Nanobody substitutions against the UPF0235 protein KKG35_11820

The target is the bacterial UPF0235 protein KKG35_11820: MPYLSAGGDNAVLLEIYVQPKSSKNRVCGIHNRMLKIAITAPPVDGKANSQITAFLAKLFRVPKSAVTLVSGLQGRTKKVSVSGINLEQARAVLSTIL

The starting nanobody, numbered sequentially like the target, is: QVKLEESGGGLVQAGRSLRLSCAASEHLSSLYAMGWFRQAPGKERESVAVILFDVDEISYADSVKGRFTISRDNAKKTLYLQMNSLKPEDTAVYYCAASKSPRNLWGSWGQGTQVTVSS

Predicted structure:
């Protein structure tokens, strides 16, 4: 899983590719070794970043404050930190849906 | 632990359909995930269909995509697997499983229901 790495003892880093203006928020698979995530928001609003944060928080059952965009605020390629889950647990979740 | 009880298995001809049911002891909204797994004789248990409730993500094994559909009835605390266009290779014991947390997947299992598909 090239898009998933340790972000600390109880945290992970995700490299994601965002597909905006989709019919629903969902995990779409892998794009250029990144986790492809569809969101409903348009690509030019800060709303896209908020939807990514909320979706990942729900996916891993962590508070929204535990999900932080590290880079890519204005691009489709984003690096995201998720605290409250470790690498083994995050890998297990993603393996069930990929 | 969530108690799970499968039903709906049986012997069917290839090309026919079955619907499996899994009754849970608690509301599905309190769970993180549920899924259907199967084990054929001499093979390891494999994932068939999984749903993550919080994000409404559904995933199917490639071998069943387009033929099997997972669904639920929250009022009845029941998960379903609609199995269409059954093939002899679908013959297995089918298990329902549940998870209360992404941090400990598949902590609860049913006893299984046999599905046998004849040529």
């Amino acid at each position: 899983m090239p898009y998933l790495s340790a972000g600390g003892d109880n945290a992970v880093l995700l490299e994601i590719y965002v597909q905006p203006k989709s019919s629903k928020n969902r995990v779409c698979g892998i794009h250029n070794r990144m986790l492809k995530i569809a969101i409903t928001a348009p690509p030019v609003d800060g709303k896209a970043n908020s939807q990514i944060t909320a979706f990942l928080a729900k996916l891993f059952r962590v508070p929204k404050s535990a999900v932080t965009l590290v880079s890519g605020l204005q691009g489709r390629t984003k690096k995201v930190s998720v605290s409250g889950i470790n690498l083994e647990q995050a890998r297990a979740v993603l393996s069930t849906i990929l | 632990q969530v108690k799970l009880e499968e039903s709906g298995g049986g012997l069917v001809q290839a090309g026919r359909s079955l619907r499996l049911s899994c009754a849970a002891s608690e509301h599905l909204s309190s769970l993180y995930a549920m899924g259907w797994f199967r084990q054929a004789p001499g093979k390891e248990r494999e994932s068939v269909a999984v749903i993550l409730f919080d994000v409404d993500e559904i995933s199917y094994a490639d071998s069943v995509k387009g033929r099997f559909t997972i669904s639920r009835d929250n009022a009845k605390k029941t998960l379903y697997l609609q199995m269409n266009s059954l093939k002899p290779e679908d013959t297995a014991v089918y298990y329902c499983a549940a998870s209360k947390s992404p941090r400990n997947l598949w902590g609860s299992w049913g006893q299984g229901t046999q599905v046998t598909v004849s040529s």

All structures and binding outcomes here are computed, not measured.

Does changing the nanobody's valine 55 to isoleucine, isoleucine 58 to proline and lysine 100 to arginine help or hurt? It is predicted to help, and this mutant becomes the baseline. In CDR2, the larger Ile55 keeps valine's contacts with target Phe55, Lys58 and Leu59, perhaps filling that site better, while position 58 stays off the interface. In CDR3, Arg100 only grazes target Arg61, where lysine made a backbone hydrogen bond. Binder Glu57 trades a hydrogen bond to target Val27 for a salt bridge with Lys24. No single substitution can take the credit.

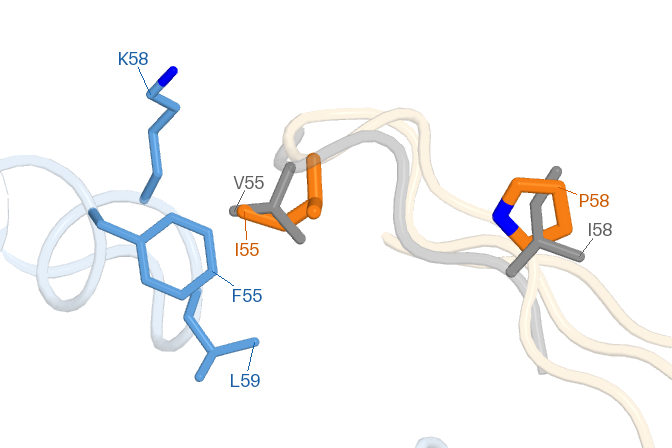
Valine 55 to isoleucine and isoleucine 58 to proline by target Phe55, Lys58 and Leu59, with old side chains gray, new ones orange and target residues blue. These views use one predicted model apiece and draw its polar contacts as dashes; the text follows the consensus of the predictions, so the two can differ.

With leucine 52 to arginine, serine 59 to leucine and arginine 103 to lysine, does predicted binding drop? Yes, steeply, and no reliable pose emerges. In the baseline, Leu52 and Ser59 rest on target Ile97, and Arg103 hydrogen-bonds to the backbone of target Phe60, Arg61 and Gly84. Lysine keeps the charge but may be unable to span that network.

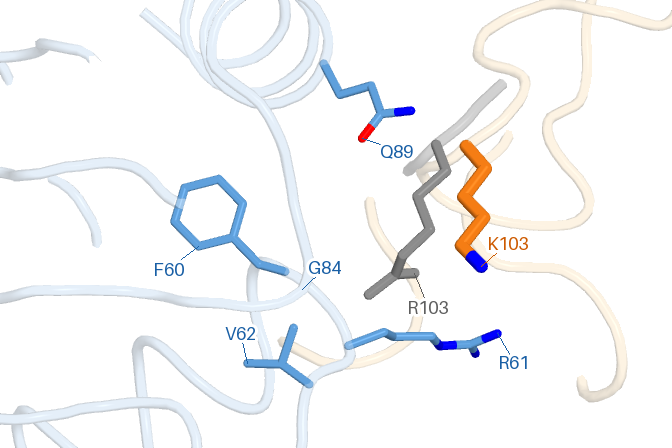
Arginine 103 to lysine, overlaid on the baseline pose, near target Phe60, Arg61 and Gly84.

Is arginine 103 to proline a predicted improvement? No, it is a large step backward. Proline still touches target Gln89 but cannot donate hydrogen bonds, and all of arginine's disappear. Neighboring Pro102 also loses target Phe60.

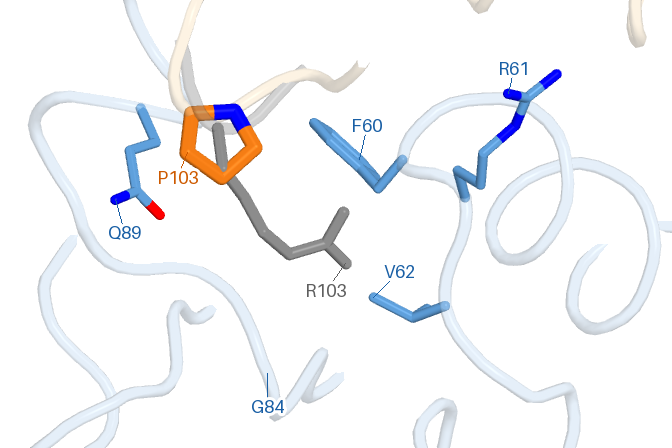
Arginine 103 to proline, with target Phe60, Arg61, Gly84 and Gln89.

Which is expected to bind more strongly, the baseline or a mutant with tyrosine 32 to lysine, aspartate 54 to tyrosine and tryptophan 106 to leucine? The baseline, by far; the mutant cannot be placed with confidence. Tyr32 in CDR1 hydrogen-bonds to the target's Leu59 backbone, Asp54 pairs with target Arg61, and Trp106 contacts target Thr96. Removing a negative charge near Arg61 while adding a positive one is plausibly costly.

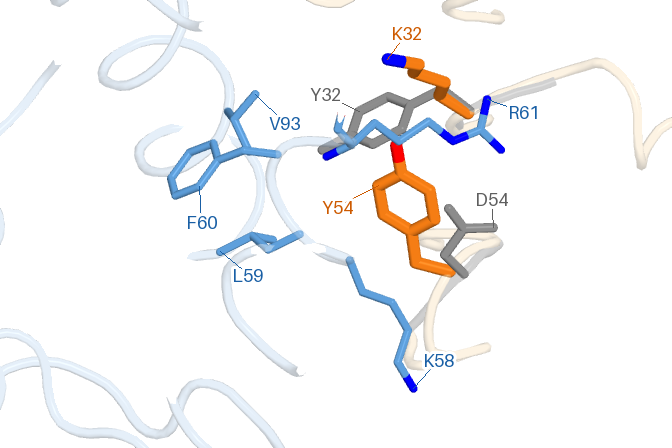
Tyrosine 32 to lysine and aspartate 54 to tyrosine, overlaid on the baseline pose, near target Leu59 and Arg61.

Does arginine 103 to serine help or hurt? It hurts badly in the prediction. Serine stays against target Gln89 but seems too short to reach the backbone that arginine bonds to. Binder Pro102 again loses target Phe60.

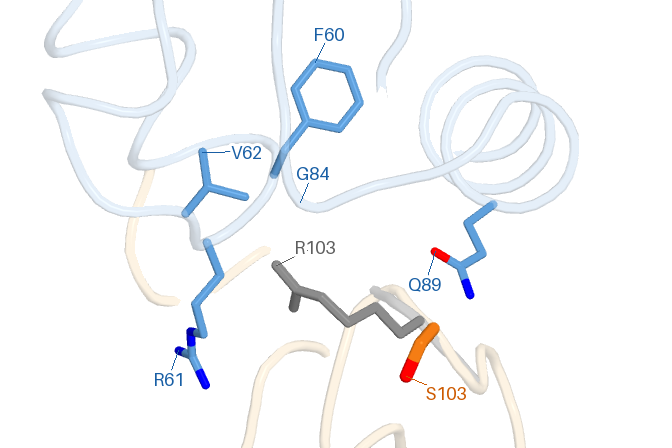
Arginine 103 to serine, with target Phe60, Arg61, Gly84 and Gln89.

Does modelled binding fall with leucine 31 to serine, tyrosine 32 to alanine and glutamate 57 to aspartate? Yes, sharply, leaving no trustworthy pose. Leu31 bonds to target Arg61 through its backbone, which serine could also do. Likelier causes are losing the Tyr32 ring from target Arg61 and Val93, or shortening the acid that reaches target Lys24.

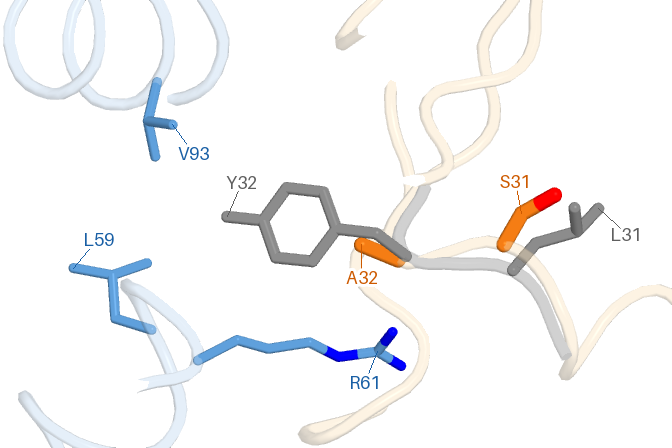
Tyrosine 32 to alanine and leucine 31 to serine, overlaid on the baseline pose, near target Leu59, Arg61 and Val93.

Would proline 102 to glycine be expected to improve on the baseline? No, it is far worse, with no dependable pose. Proline sits against target Phe60 and Arg61. Glycine removes that surface and probably loosens the loop that presents binder Arg103.

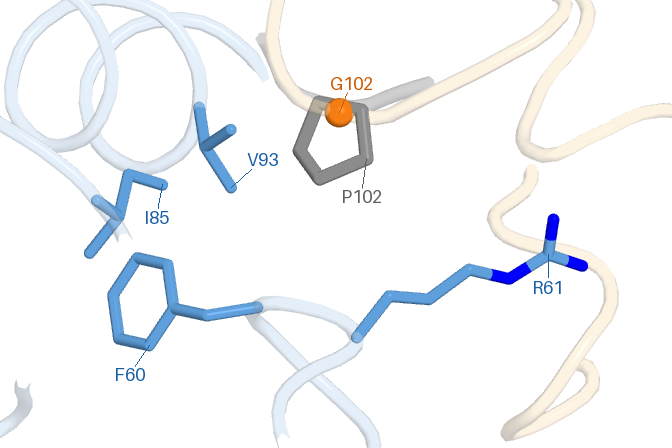
Proline 102 to glycine, overlaid on the baseline pose, near target Phe60 and Arg61.

How does a mutant with serine 29 to leucine, proline 102 to valine and leucine 105 to phenylalanine rank? The baseline's predicted binding is much stronger. Position 29 makes no lasting contact either way, and Phe105 adds target Thr96 to leucine's Ala92 and Val93. However, Val102 leaves target Phe60 and Arg61 for Gln89 and Val93, and binder Arg103 loses its bonds to Arg61 and Gln89, suggesting a displaced CDR3.

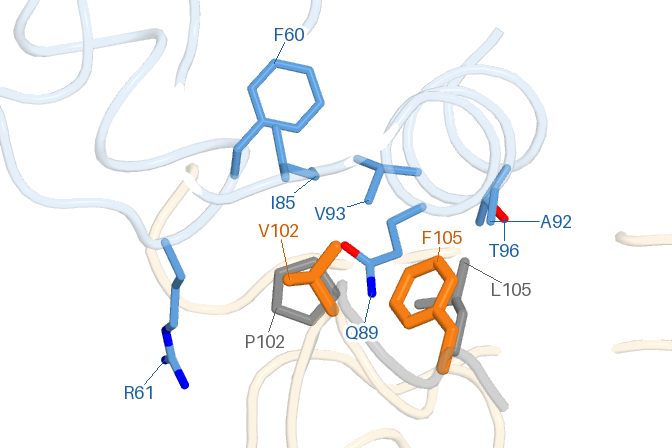
Proline 102 to valine and leucine 105 to phenylalanine, with target Phe60, Arg61, Gln89, Val93 and Thr96.

Is arginine 103 to glutamine a help or a hindrance? A severe hindrance, as modelled. Glutamine keeps the bond to target Gly84 but not those to Phe60 and Arg61, and the pose shifts. A shorter, neutral donor apparently does only part of arginine's job.

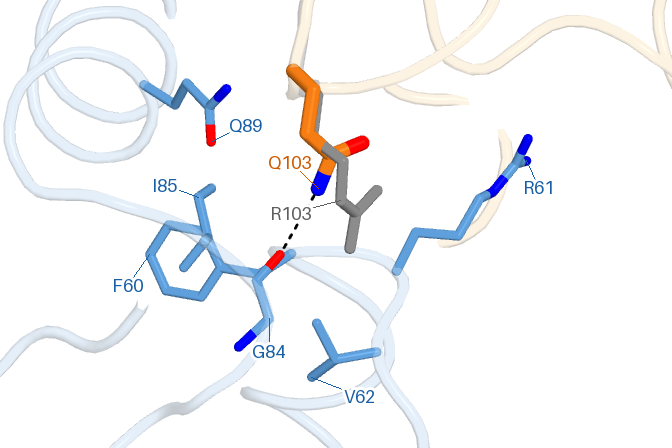
Arginine 103 to glutamine, with target Phe60, Arg61, Gly84 and Gln89.

Does predicted binding drop with aspartate 54 to asparagine? Yes, it drops. The salt bridge to target Arg61 gives way to faint contact with Lys58 and Arg61, and binder Trp106 loses its hydrogen bond to target Thr96. Since the side chains are similar in shape, charge probably matters here.

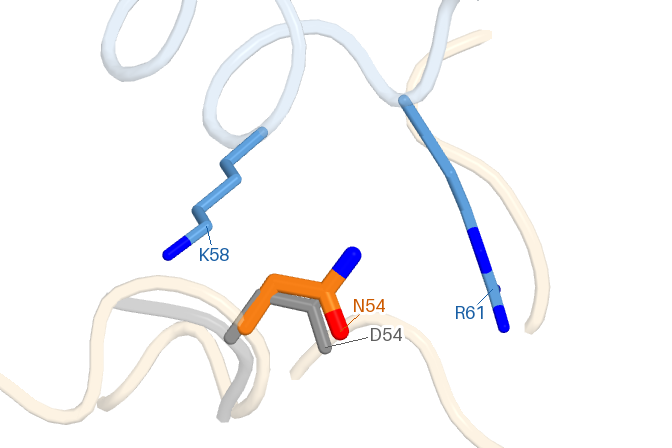
Aspartate 54 to asparagine, with target Lys58 and Arg61.

Is combining isoleucine 55 to tyrosine, arginine 103 to phenylalanine and leucine 105 to tyrosine a predicted improvement? No, it is a major setback, and the pose is unresolved. Phenylalanine cannot make arginine's side-chain hydrogen bonds, and the tyrosines may crowd the target helices where Ile55 and Leu105 fit.

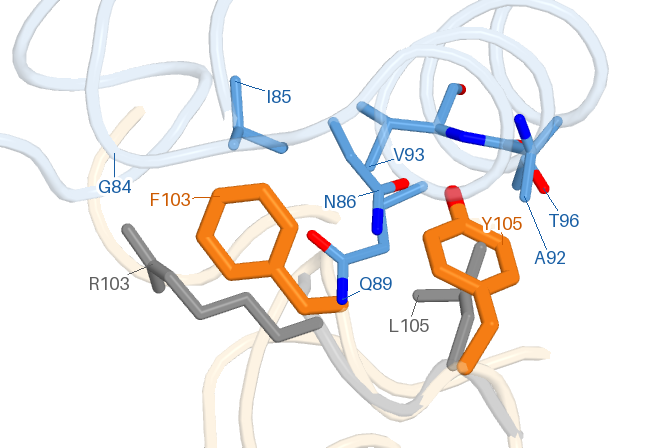
Arginine 103 to phenylalanine and leucine 105 to tyrosine, overlaid on the baseline pose, near target Gly84, Gln89, Ala92 and Val93.

Which is predicted to bind more strongly, glutamate 57 to glutamine or the baseline? The mutant appears stronger and becomes the new baseline. Position 57 gives up its salt bridge with target Lys24, stays against Arg26 and hydrogen-bonds to the Val27 backbone. An amide, able to donate as well as accept, may suit this strand better. Binder Asp56 gains a backbone bond to target Lys24 and Asp54 regains packing on Arg61, though Trp106 loses target Thr96.

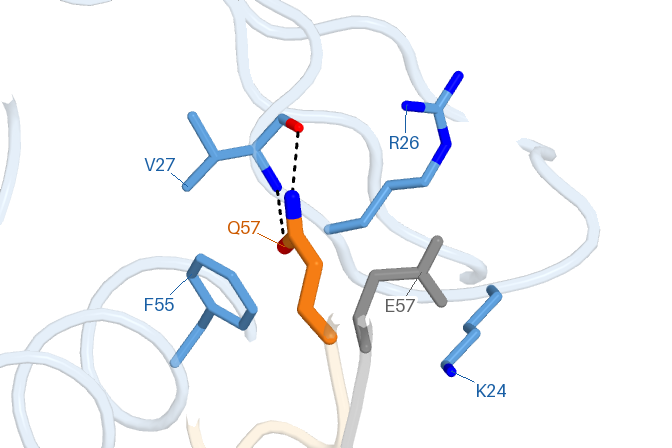
Glutamate 57 to glutamine, with target Lys24, Arg26 and Val27.

Together, do glutamine 57 to methionine, proline 102 to valine and arginine 103 to serine help or hurt? They are predicted to hurt greatly. Met57 reaches target Ile97 but loses the Val27 bond, Val102 swaps target Arg61 for Ile85 and Val93, and Ser103 merely brushes target Gln89. The added nonpolar contact apparently cannot replace the hydrogen bonds.

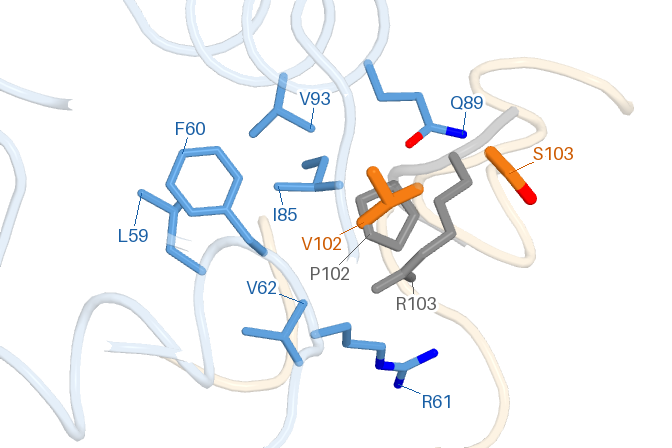
Proline 102 to valine and arginine 103 to serine, with target Phe60, Arg61, Ile85, Gln89 and Val93.

Does serine 59 to alanine lower computed binding? No, it holds about steady, and the baseline keeps serine. Both small residues lie against target Ile97, so the hydroxyl seems dispensable.

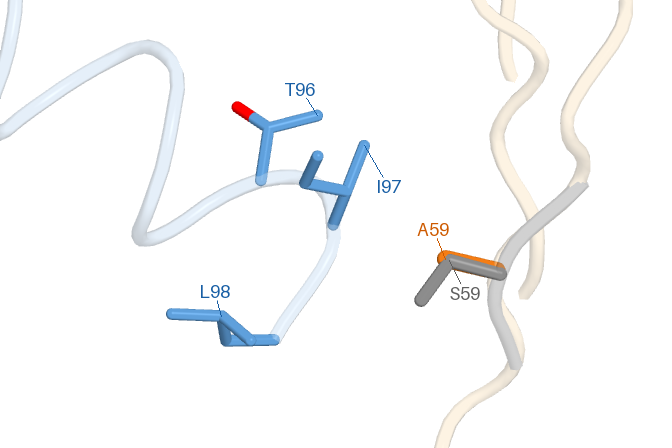
Serine 59 to alanine, with target Thr96, Ile97 and Leu98.

Is isoleucine 55 to tyrosine, on its own, a predicted improvement? No, it is a step backward. Tyrosine retains target Phe55 but loses Lys58 and Leu59, while binder Asp56 and Gln57 lose their bonds to target Lys24 and Val27. The ring may be too bulky to let CDR2 settle.

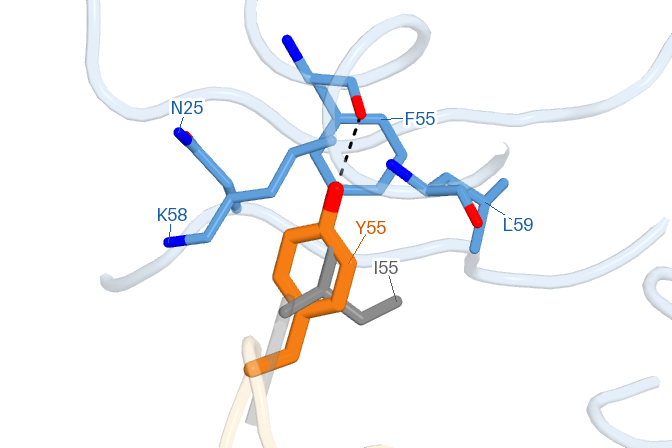
Isoleucine 55 to tyrosine, with target Phe55, Lys58 and Leu59.

Where does a mutant with tyrosine 32 to tryptophan, valine 50 to leucine and proline 102 to histidine rank? Far below the baseline in predicted binding. Leu50 keeps valine's contact with target Thr96, and Trp32 reaches it too but lacks tyrosine's bond to target Leu59. His102 moves off target Phe60 and Arg61, and binder Arg103 loses its Phe60 bond. The larger rings may disturb this area, though their effects cannot be separated.

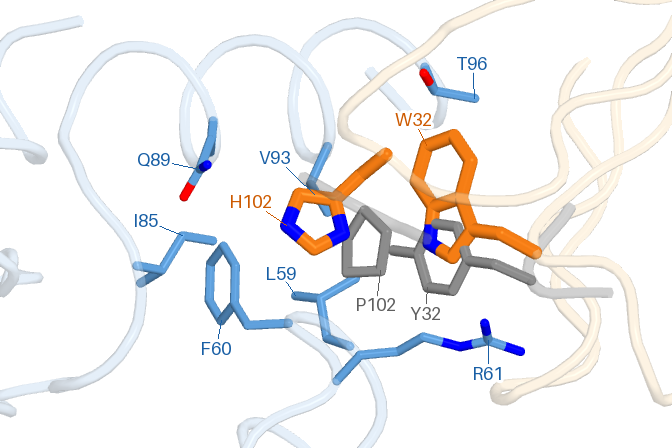
Proline 102 to histidine and tyrosine 32 to tryptophan, with target Leu59, Phe60, Arg61 and Val93.

Does proline 102 to glutamate help or hurt? It hurts considerably in the model. Glutamate touches target Arg61 and Val93 but forms no salt bridge and loses Phe60, while binder Val50 and Asp54 also lose packing. This site seems to prefer a rigid, nonpolar ring.

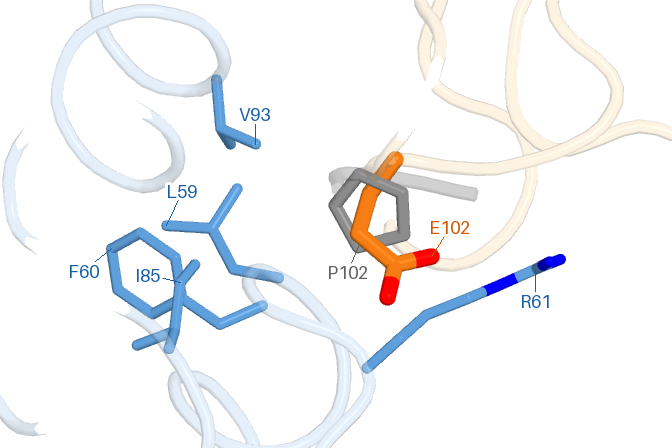
Proline 102 to glutamate, with target Phe60, Arg61 and Val93.

Does expected binding drop with serine 30 to asparagine? No, it is essentially unchanged, and the baseline stands. Serine only skims target Arg61 and asparagine makes no consistent contact, so little seems to be at stake.

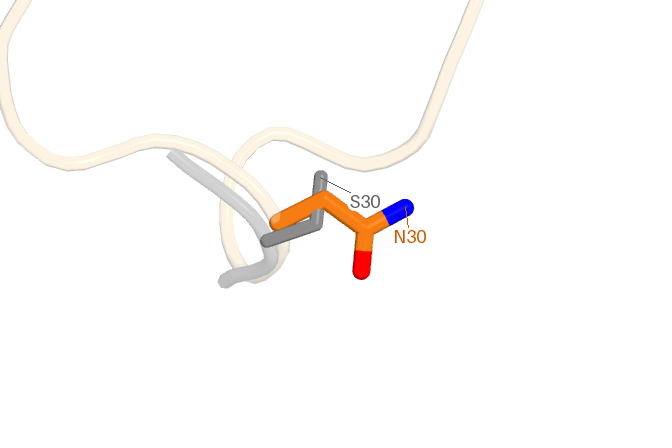
Serine 30 to asparagine, with no target residue close enough to draw.

Would tyrosine 32 to glutamine, leucine 52 to serine and arginine 103 to histidine improve the prediction? No, it becomes far worse, without a credible pose. Each replacement is smaller, probably weakening the hold of Tyr32 on target Leu59, Leu52 on target Ile97 and Arg103 on the target backbone.

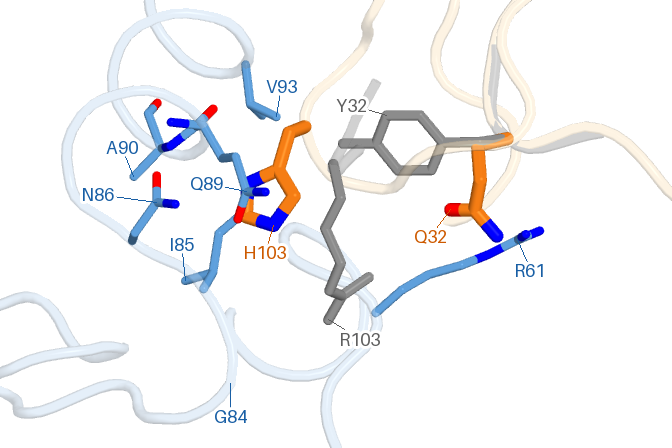
Arginine 103 to histidine and tyrosine 32 to glutamine, overlaid on the baseline pose, near target Arg61, Gly84, Gln89 and Val93.

The best design carries Ile55, Gln57, Pro58 and Arg100, has a confidently modelled interface, and is predicted to bind far better than the start: QVKLEESGGGLVQAGRSLRLSCAASEHLSSLYAMGWFRQAPGKERESVAVILFDIDQPSYADSVKGRFTISRDNAKKTLYLQMNSLKPEDTAVYYCAASRSPRNLWGSWGQGTQVTVSS

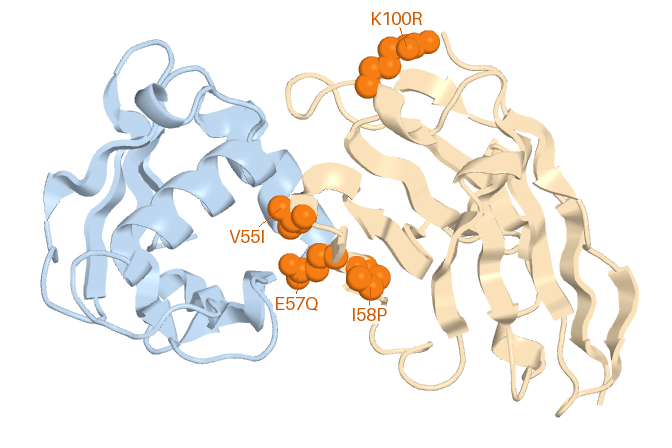
The final complex, with the target pale blue, the binder pale orange and side chains that differ from the start as orange spheres.

What does this target want from a binder? Above all, the predictions favor Arg103, bonding to the backbone of target Phe60, Arg61 and Gly84, and rigid Pro102 against Phe60 and Arg61. In CDR2 they favor an acid at 54 for target Arg61, a branched aliphatic residue at 55 for target Phe55, Lys58 and Leu59, and glutamine at 57 for the target's Val27 backbone.

Binder Tyr32, by target Leu59 and Arg61, and Val50, Leu52 and Leu105, along the target helix from Ala92 to Ile97, also look worth keeping, although they are changed only in combinations. Positions 30 and 59 tolerate the modest substitutions tried. The predictions argue against replacing Pro102 or Arg103, neutralizing Asp54, putting tyrosine at 55, or trading hydrogen bonds to the target's backbone for extra nonpolar contact.